# Swapping side chains on a nanobody against a carrier domain

The target is a carrier domain-containing protein from Verrucomicrobiaceae.

Target sequence: MSSNPNRDPETLRRTLLTLVNEELPRLHGRTPQDWPPVSSDTQLFETGRLDSLSILHLIGAIEDHTGQPVPDWLVSMKYFQSIETITQTFGHEPTHSNA

Starting nanobody, numbered sequentially along the chain: QVQLVESGGGLVQAGGSLRLSCAASGNIFPVYSFGWYRQTPGSQRELVATILLYKNSYAGNTNYVDSVKGRFTISGDNAKNTVYLQMSSLKPEDTAVYYCNLRELNIDDFLSYKYWGQGTQVTVSS

This is the structural model for those sequences.
Amino acid sequence: MSSNPNRDPETLRRTLLTLVNEELPRLHGRTPQDWPPVSSDTQLFETGRLDSLSILHLIGAIEDHTGQPVPDWLVSMKYFQSIETITQTFGHEPTHSNA
Amino acid sequence: QVQLVESGGGLVQAGGSLRLSCAASGNIFPVYSFGWYRQTPGSQRELVATILLYKNSYAGNTNYVDSVKGRFTISGDNAKNTVYLQMSSLKPEDTAVYYCNLRELNIDDFLSYKYWGQGTQVTVSS
């Protein structure tokens, strides 16, 4: 139980799926018929559901996971295309551990 | 163009309290993230706490690093574009320069703007 599950890619993936499929629809007053679930591979910008608030929530979840600010140059459609892309970019433990 | 003005740092004994403030001025988008980071010499800035703020008073989520949960409270005043960090039960390990941060996002251009204050020193003596 010594590993920190918040710092592995699968924990981030599950957090982001819950955020997009459950928390954001509640925040926007939407139902599952109005807000169909996405998978990790869904192209998020093609869904028409993301706005500045949604992206700031995604950034917040990433920063909670990594403990570090997300650089402005990584906040782009390229790196935020899908939950899978976000997870691959931010989800691994740092290779330069402070231990 | 956004400018951040931090205040409230100083010297305090262990177990004591401080309240940091950060006021944002300029033309800010209606939805933004405000927060506090801290840094010791030779280290990266690390997250302390963040809050999402809405122009219409709807409060968003708060996040805290584990080492400050239960001791620090972030809050915001949407009308004044100001964020506060109430720090209690301070420990020598909390000694750092504390930086206010504001992030806003224009989704139409997908442009992110992150602004930093100049920092305020918090020193906790044993």

Nothing here is measured: every structure and every effect on binding is a prediction.

## The middle of CDR3

With I107L in the binder's CDR3, predicted binding drops. Neither the starting design nor this mutant settles into a reliable pose, so there are no contacts to explain the loss. The starting design remains the parent.

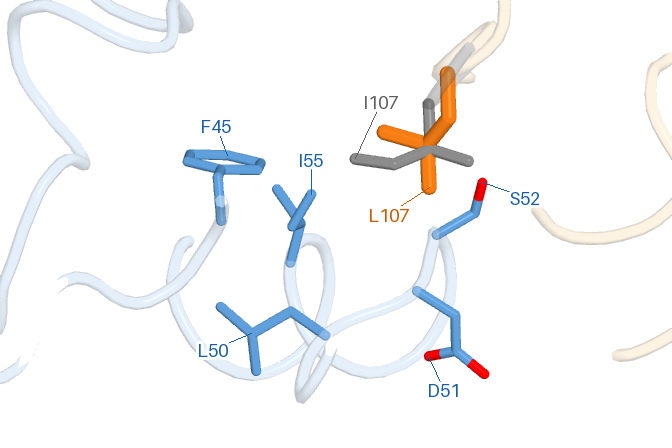
Binder swap I107L near target F45, L50, D51, S52 and I55, with the old side chain gray, the new one orange and target residues blue. In every panel, a dashed line is a polar contact in that particular model; only those that persist from model to model count as bonds in the text.

Next to the parent, the L105V mutant is predicted to bind better. A credible pose now appears, in which V105 rests against target I55 and L56 and its backbone hydrogen-bonds to target S52. The shorter, β-branched valine may let the loop sit closer to this helix. This mutant becomes the parent.

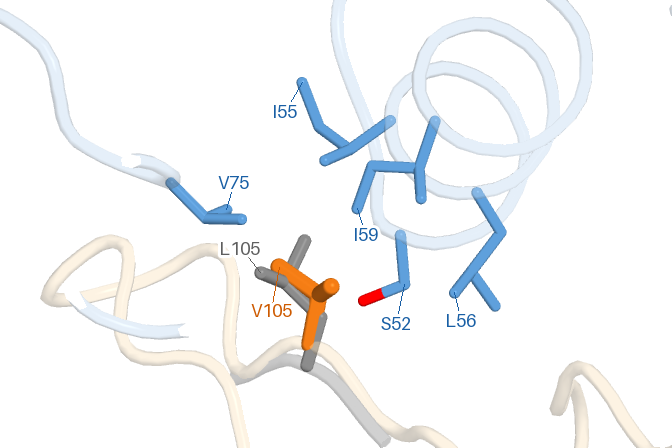
L105V with target S52, I55, L56, I59 and V75.

F110L comes out at about parity in predicted affinity. Binder F110 lies against a largely hydrophobic patch of target F45, I55, V75, S76, M77 and F80. Leucine reaches all of these but F80, which suggests that nonpolar bulk matters more than the ring. The parent keeps F110.

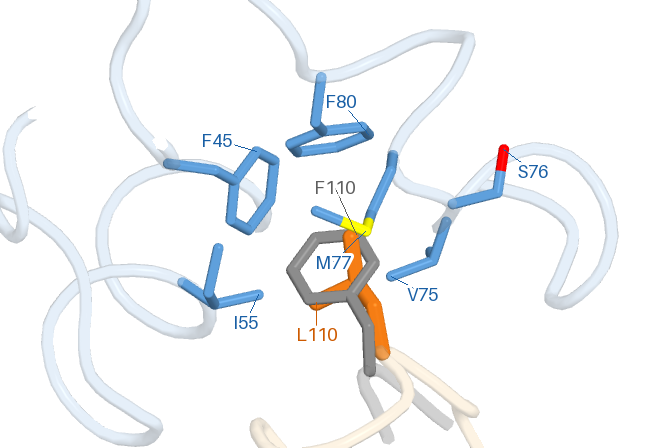
F110L with target F45, I55, V75, S76, M77 and F80.

## CDR2 and the start of CDR3

Making L52N in CDR2 would probably compromise binding. The parent's L52 leans on target L56 and H57, whereas the mutant has no dependable pose. A polar amide is likely a poor cover for the target's leucine.

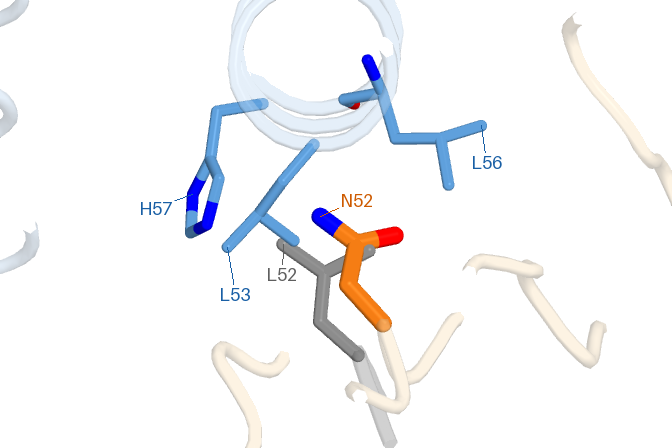
L52N with target L53, L56 and H57.

Predicted affinity after R103N falls below the parent's. This CDR3 arginine lies along target L56 and I59, forms salt bridges with target E63 and D72, and hydrogen-bonds to the backbone of target V70. Asparagine has neither the reach nor the charge to do all that, which may be why the pose becomes uncertain.

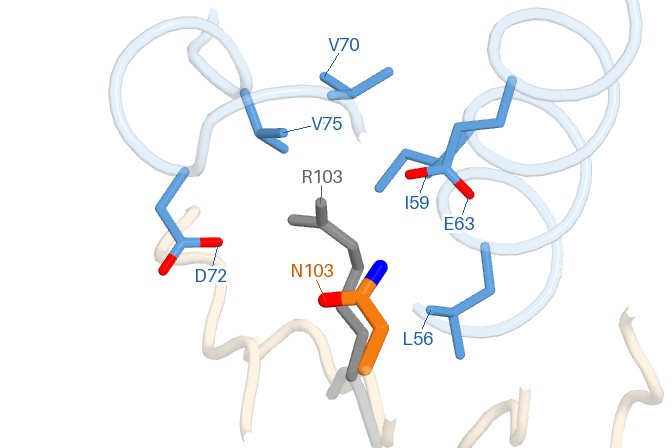
R103N with target L56, I59, E63, V70 and D72.

My read on L52H is a probable loss in affinity. Leucine's contacts with target L56 and H57 again give way to an unresolved pose. Histidine is bulkier than asparagine but also polar, so size alone does not seem to satisfy this spot.

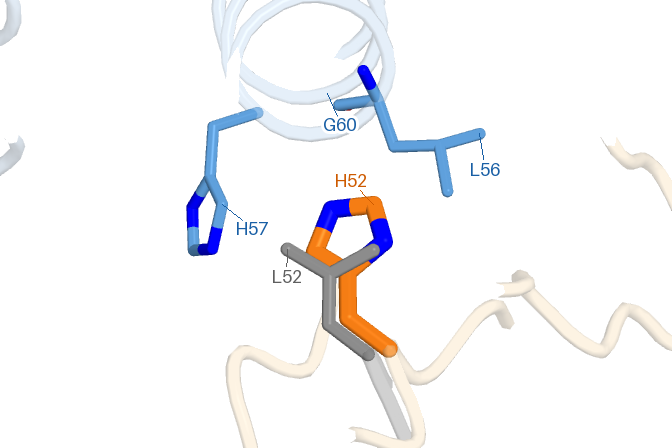
L52H with target L56, H57 and G60.

## The CDR3 flank and CDR1

Given S112D, predicted binding drops sharply. Binder S112 hydrogen-bonds to target D72 and nestles against both D72 and V75. Aspartate would put a negative charge beside another and remove the hydroxyl donor, a plausible reason why no convincing pose remains.

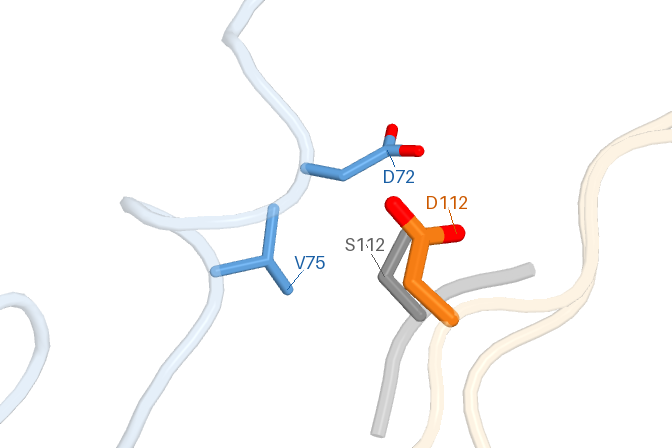
S112D with target D72 and V75.

The CDR1 mutant Y32L is predicted to bind worse than the parent. Binder Y32 only grazes target L56, yet with leucine the placement of the nanobody becomes unreliable. So slight a contact does not explain the result.

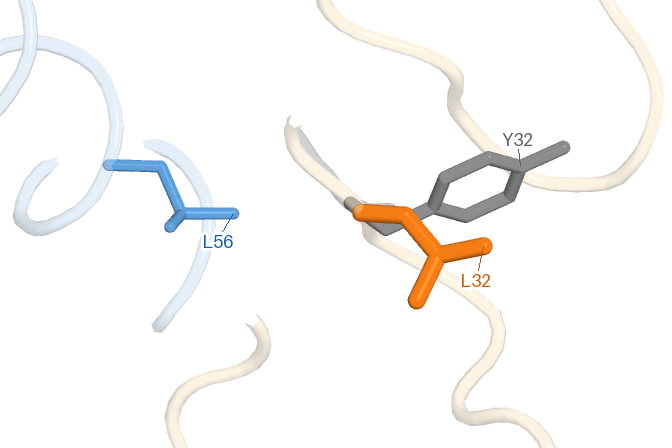
Y32L with target L56.

S112V brings a predicted loss of affinity, though a smaller one than S112D. Valine adds no charge, but it cannot hydrogen-bond to target D72, and the pose is again in doubt. Both swaps suggest that the position wants a small hydrogen-bond donor.

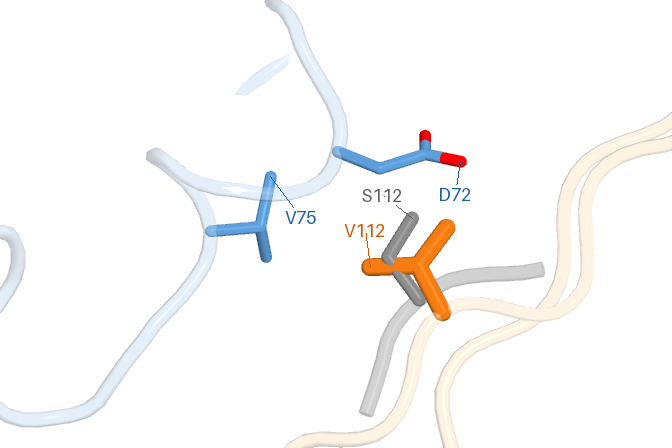
S112V with target D72 and V75.

Y32M would probably weaken binding too. Flexible methionine, like leucine, leaves no trustworthy pose in place of the one where tyrosine brushes target L56. The tyrosine may help shape the binder's own loops, but the interface contacts cannot settle that.

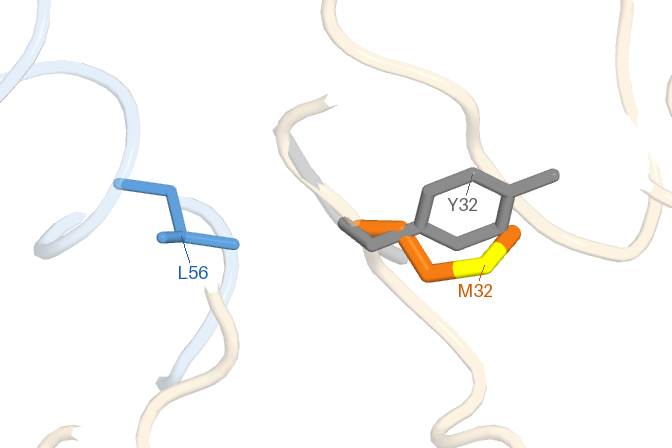
Y32M with target L56.

## Around target L56 and D72

After L52I, predicted affinity stands above the parent's. Isoleucine touches the same target residues as leucine, L56 and H57, and the differences turn up elsewhere. Binder N63 gains a hydrogen bond to the backbone of target G60, binder F110 trades target F45 for L50, and binder I107 loses touch with target I55.

Taken with the asparagine and histidine mutants, this suggests that position 52 prefers an aliphatic side chain, with β-branching perhaps adjusting how the nanobody sits. The parent is now L105V/L52I.

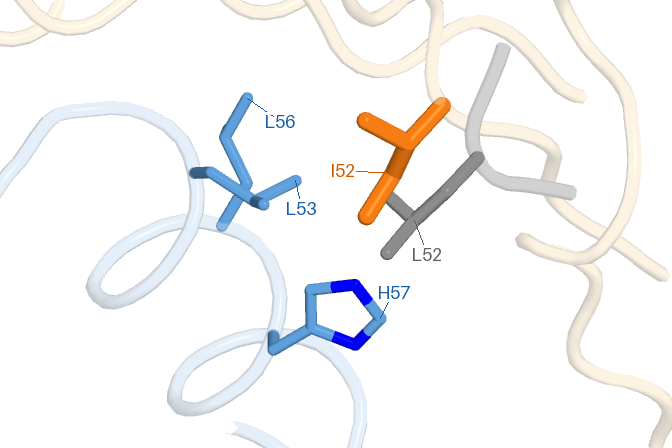
L52I with target L53, L56 and H57.

I read K114S as a probable large gain in affinity. The CDR3 lysine lies against target D72 and hydrogen-bonds to the backbone of target V70, while its own backbone bonds to D72. Serine gives up the first two contacts, keeps the backbone bond and adds a side-chain hydrogen bond to D72. Binder F110 also shifts from target L50 back to F45.

Lysine might look like the natural partner for an aspartate, but it forms no salt bridge here. A short hydroxyl seems better placed to meet the carboxylate, and it has less flexibility to lose. K114S joins the parent.

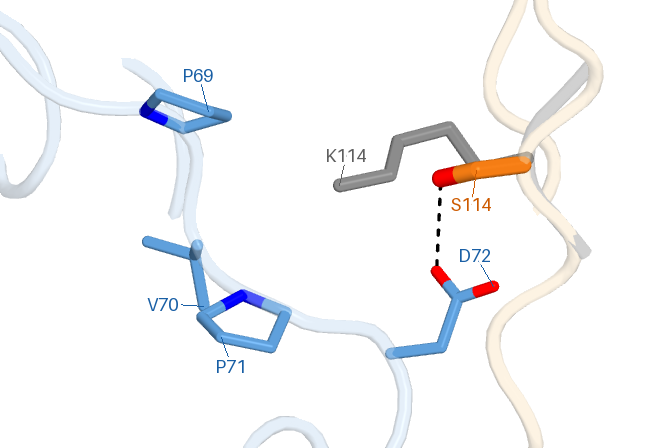
K114S with target P69, V70, P71 and D72.

With S33E in CDR1, predicted binding falls. Binder S33 makes only glancing contact with target L56, while the longer glutamate comes close to target E63. Repulsion between the two acids is the likely cost, and serine stays.

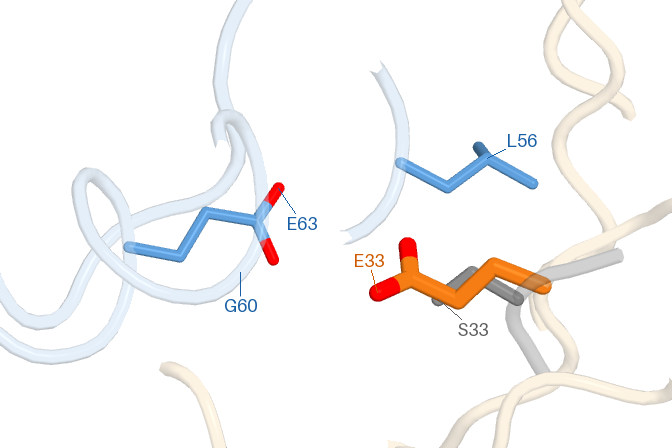
S33E with target L56, G60 and E63.

## The hydrophobic patch and the CDR2 loop

Tried on the current parent, F110L is predicted to bind about equally well. Leucine again misses target F80 and keeps the rest of the patch, and this time binder I107 picks up a contact with target I55. The patch appears to accept either side chain, and F110 is retained.

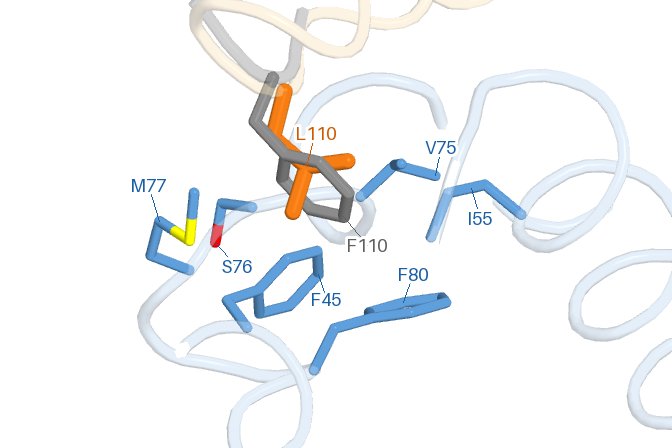
F110L with target F45, I55, V75, S76, M77 and F80.

L53M leaves predicted affinity essentially level. Neither leucine nor methionine at this binder position makes a lasting contact with the target, so the swap probably has little to act on. It is not carried forward.

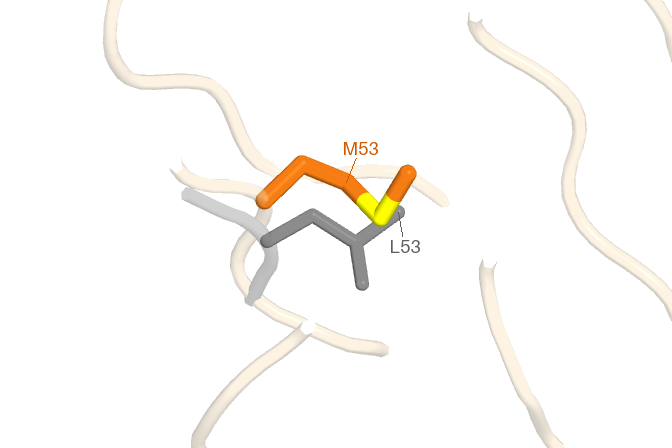
Binder L53M, with no target residue near enough to be drawn.

Y54W would probably leave binding much as it is. Tyrosine and tryptophan both rest on target L53, and the larger ring finds no additional partner. The parent is unchanged.

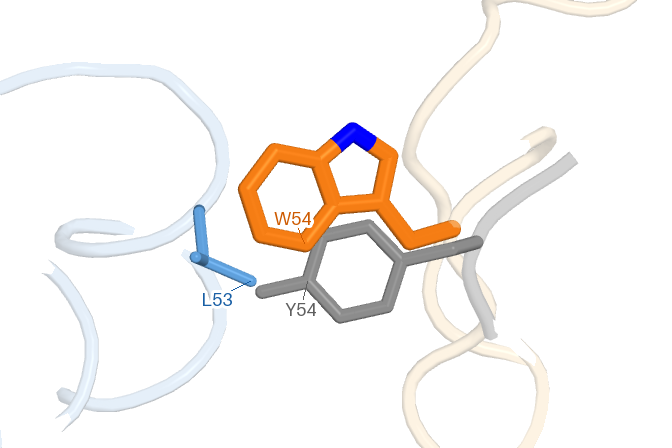
Y54W with target L53.

## The whole interface

The best design overall is L52I/L105V/K114S. It is predicted to bind far better than the starting nanobody, and its modelled interface is well defined.

Final sequence: QVQLVESGGGLVQAGGSLRLSCAASGNIFPVYSFGWYRQTPGSQRELVATIILYKNSYAGNTNYVDSVKGRFTISGDNAKNTVYLQMSSLKPEDTAVYYCNLREVNIDDFLSYSYWGQGTQVTVSS

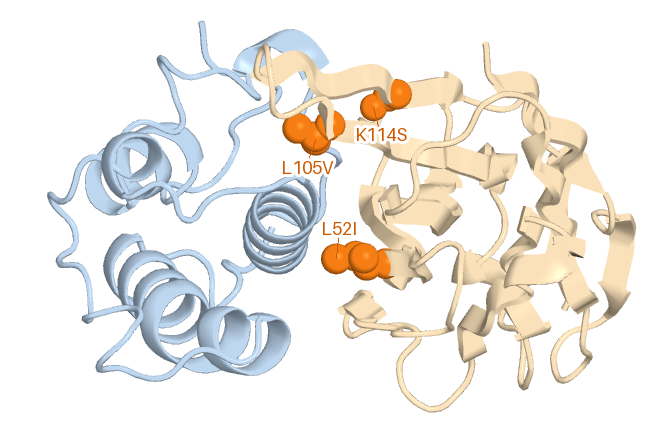
The final complex, with the target pale blue, the binder pale orange and the side chains that differ from the start as orange spheres.

The predictions favor compact, β-branched hydrophobes around target L56: isoleucine at binder position 52, also touching target H57, and valine at 105, also touching target I55. Binder position 110 covers the patch around target F45, V75 and M77, where phenylalanine and leucine do about equally well.

On the polar side, they favor a long, positive arginine at binder position 103, bridging target E63 and D72, and small hydroxyls at 112 and 114 that hydrogen-bond to target D72. The framework contributes in the model too, though it was never varied: binder Y37, Q44, L47 and N63 hydrogen-bond to target E63, Q68, G67 and G60, respectively.

The swaps to avoid, on these predictions, are acids near the target's E63 and D72 (binder positions 33 and 112), polar residues at 52, a short neutral residue at 103 and valine at 112. Binder Y32 is worth keeping although its contacts do not say why, and the conservative swaps tried at binder positions 53 and 54 offer no clear gain.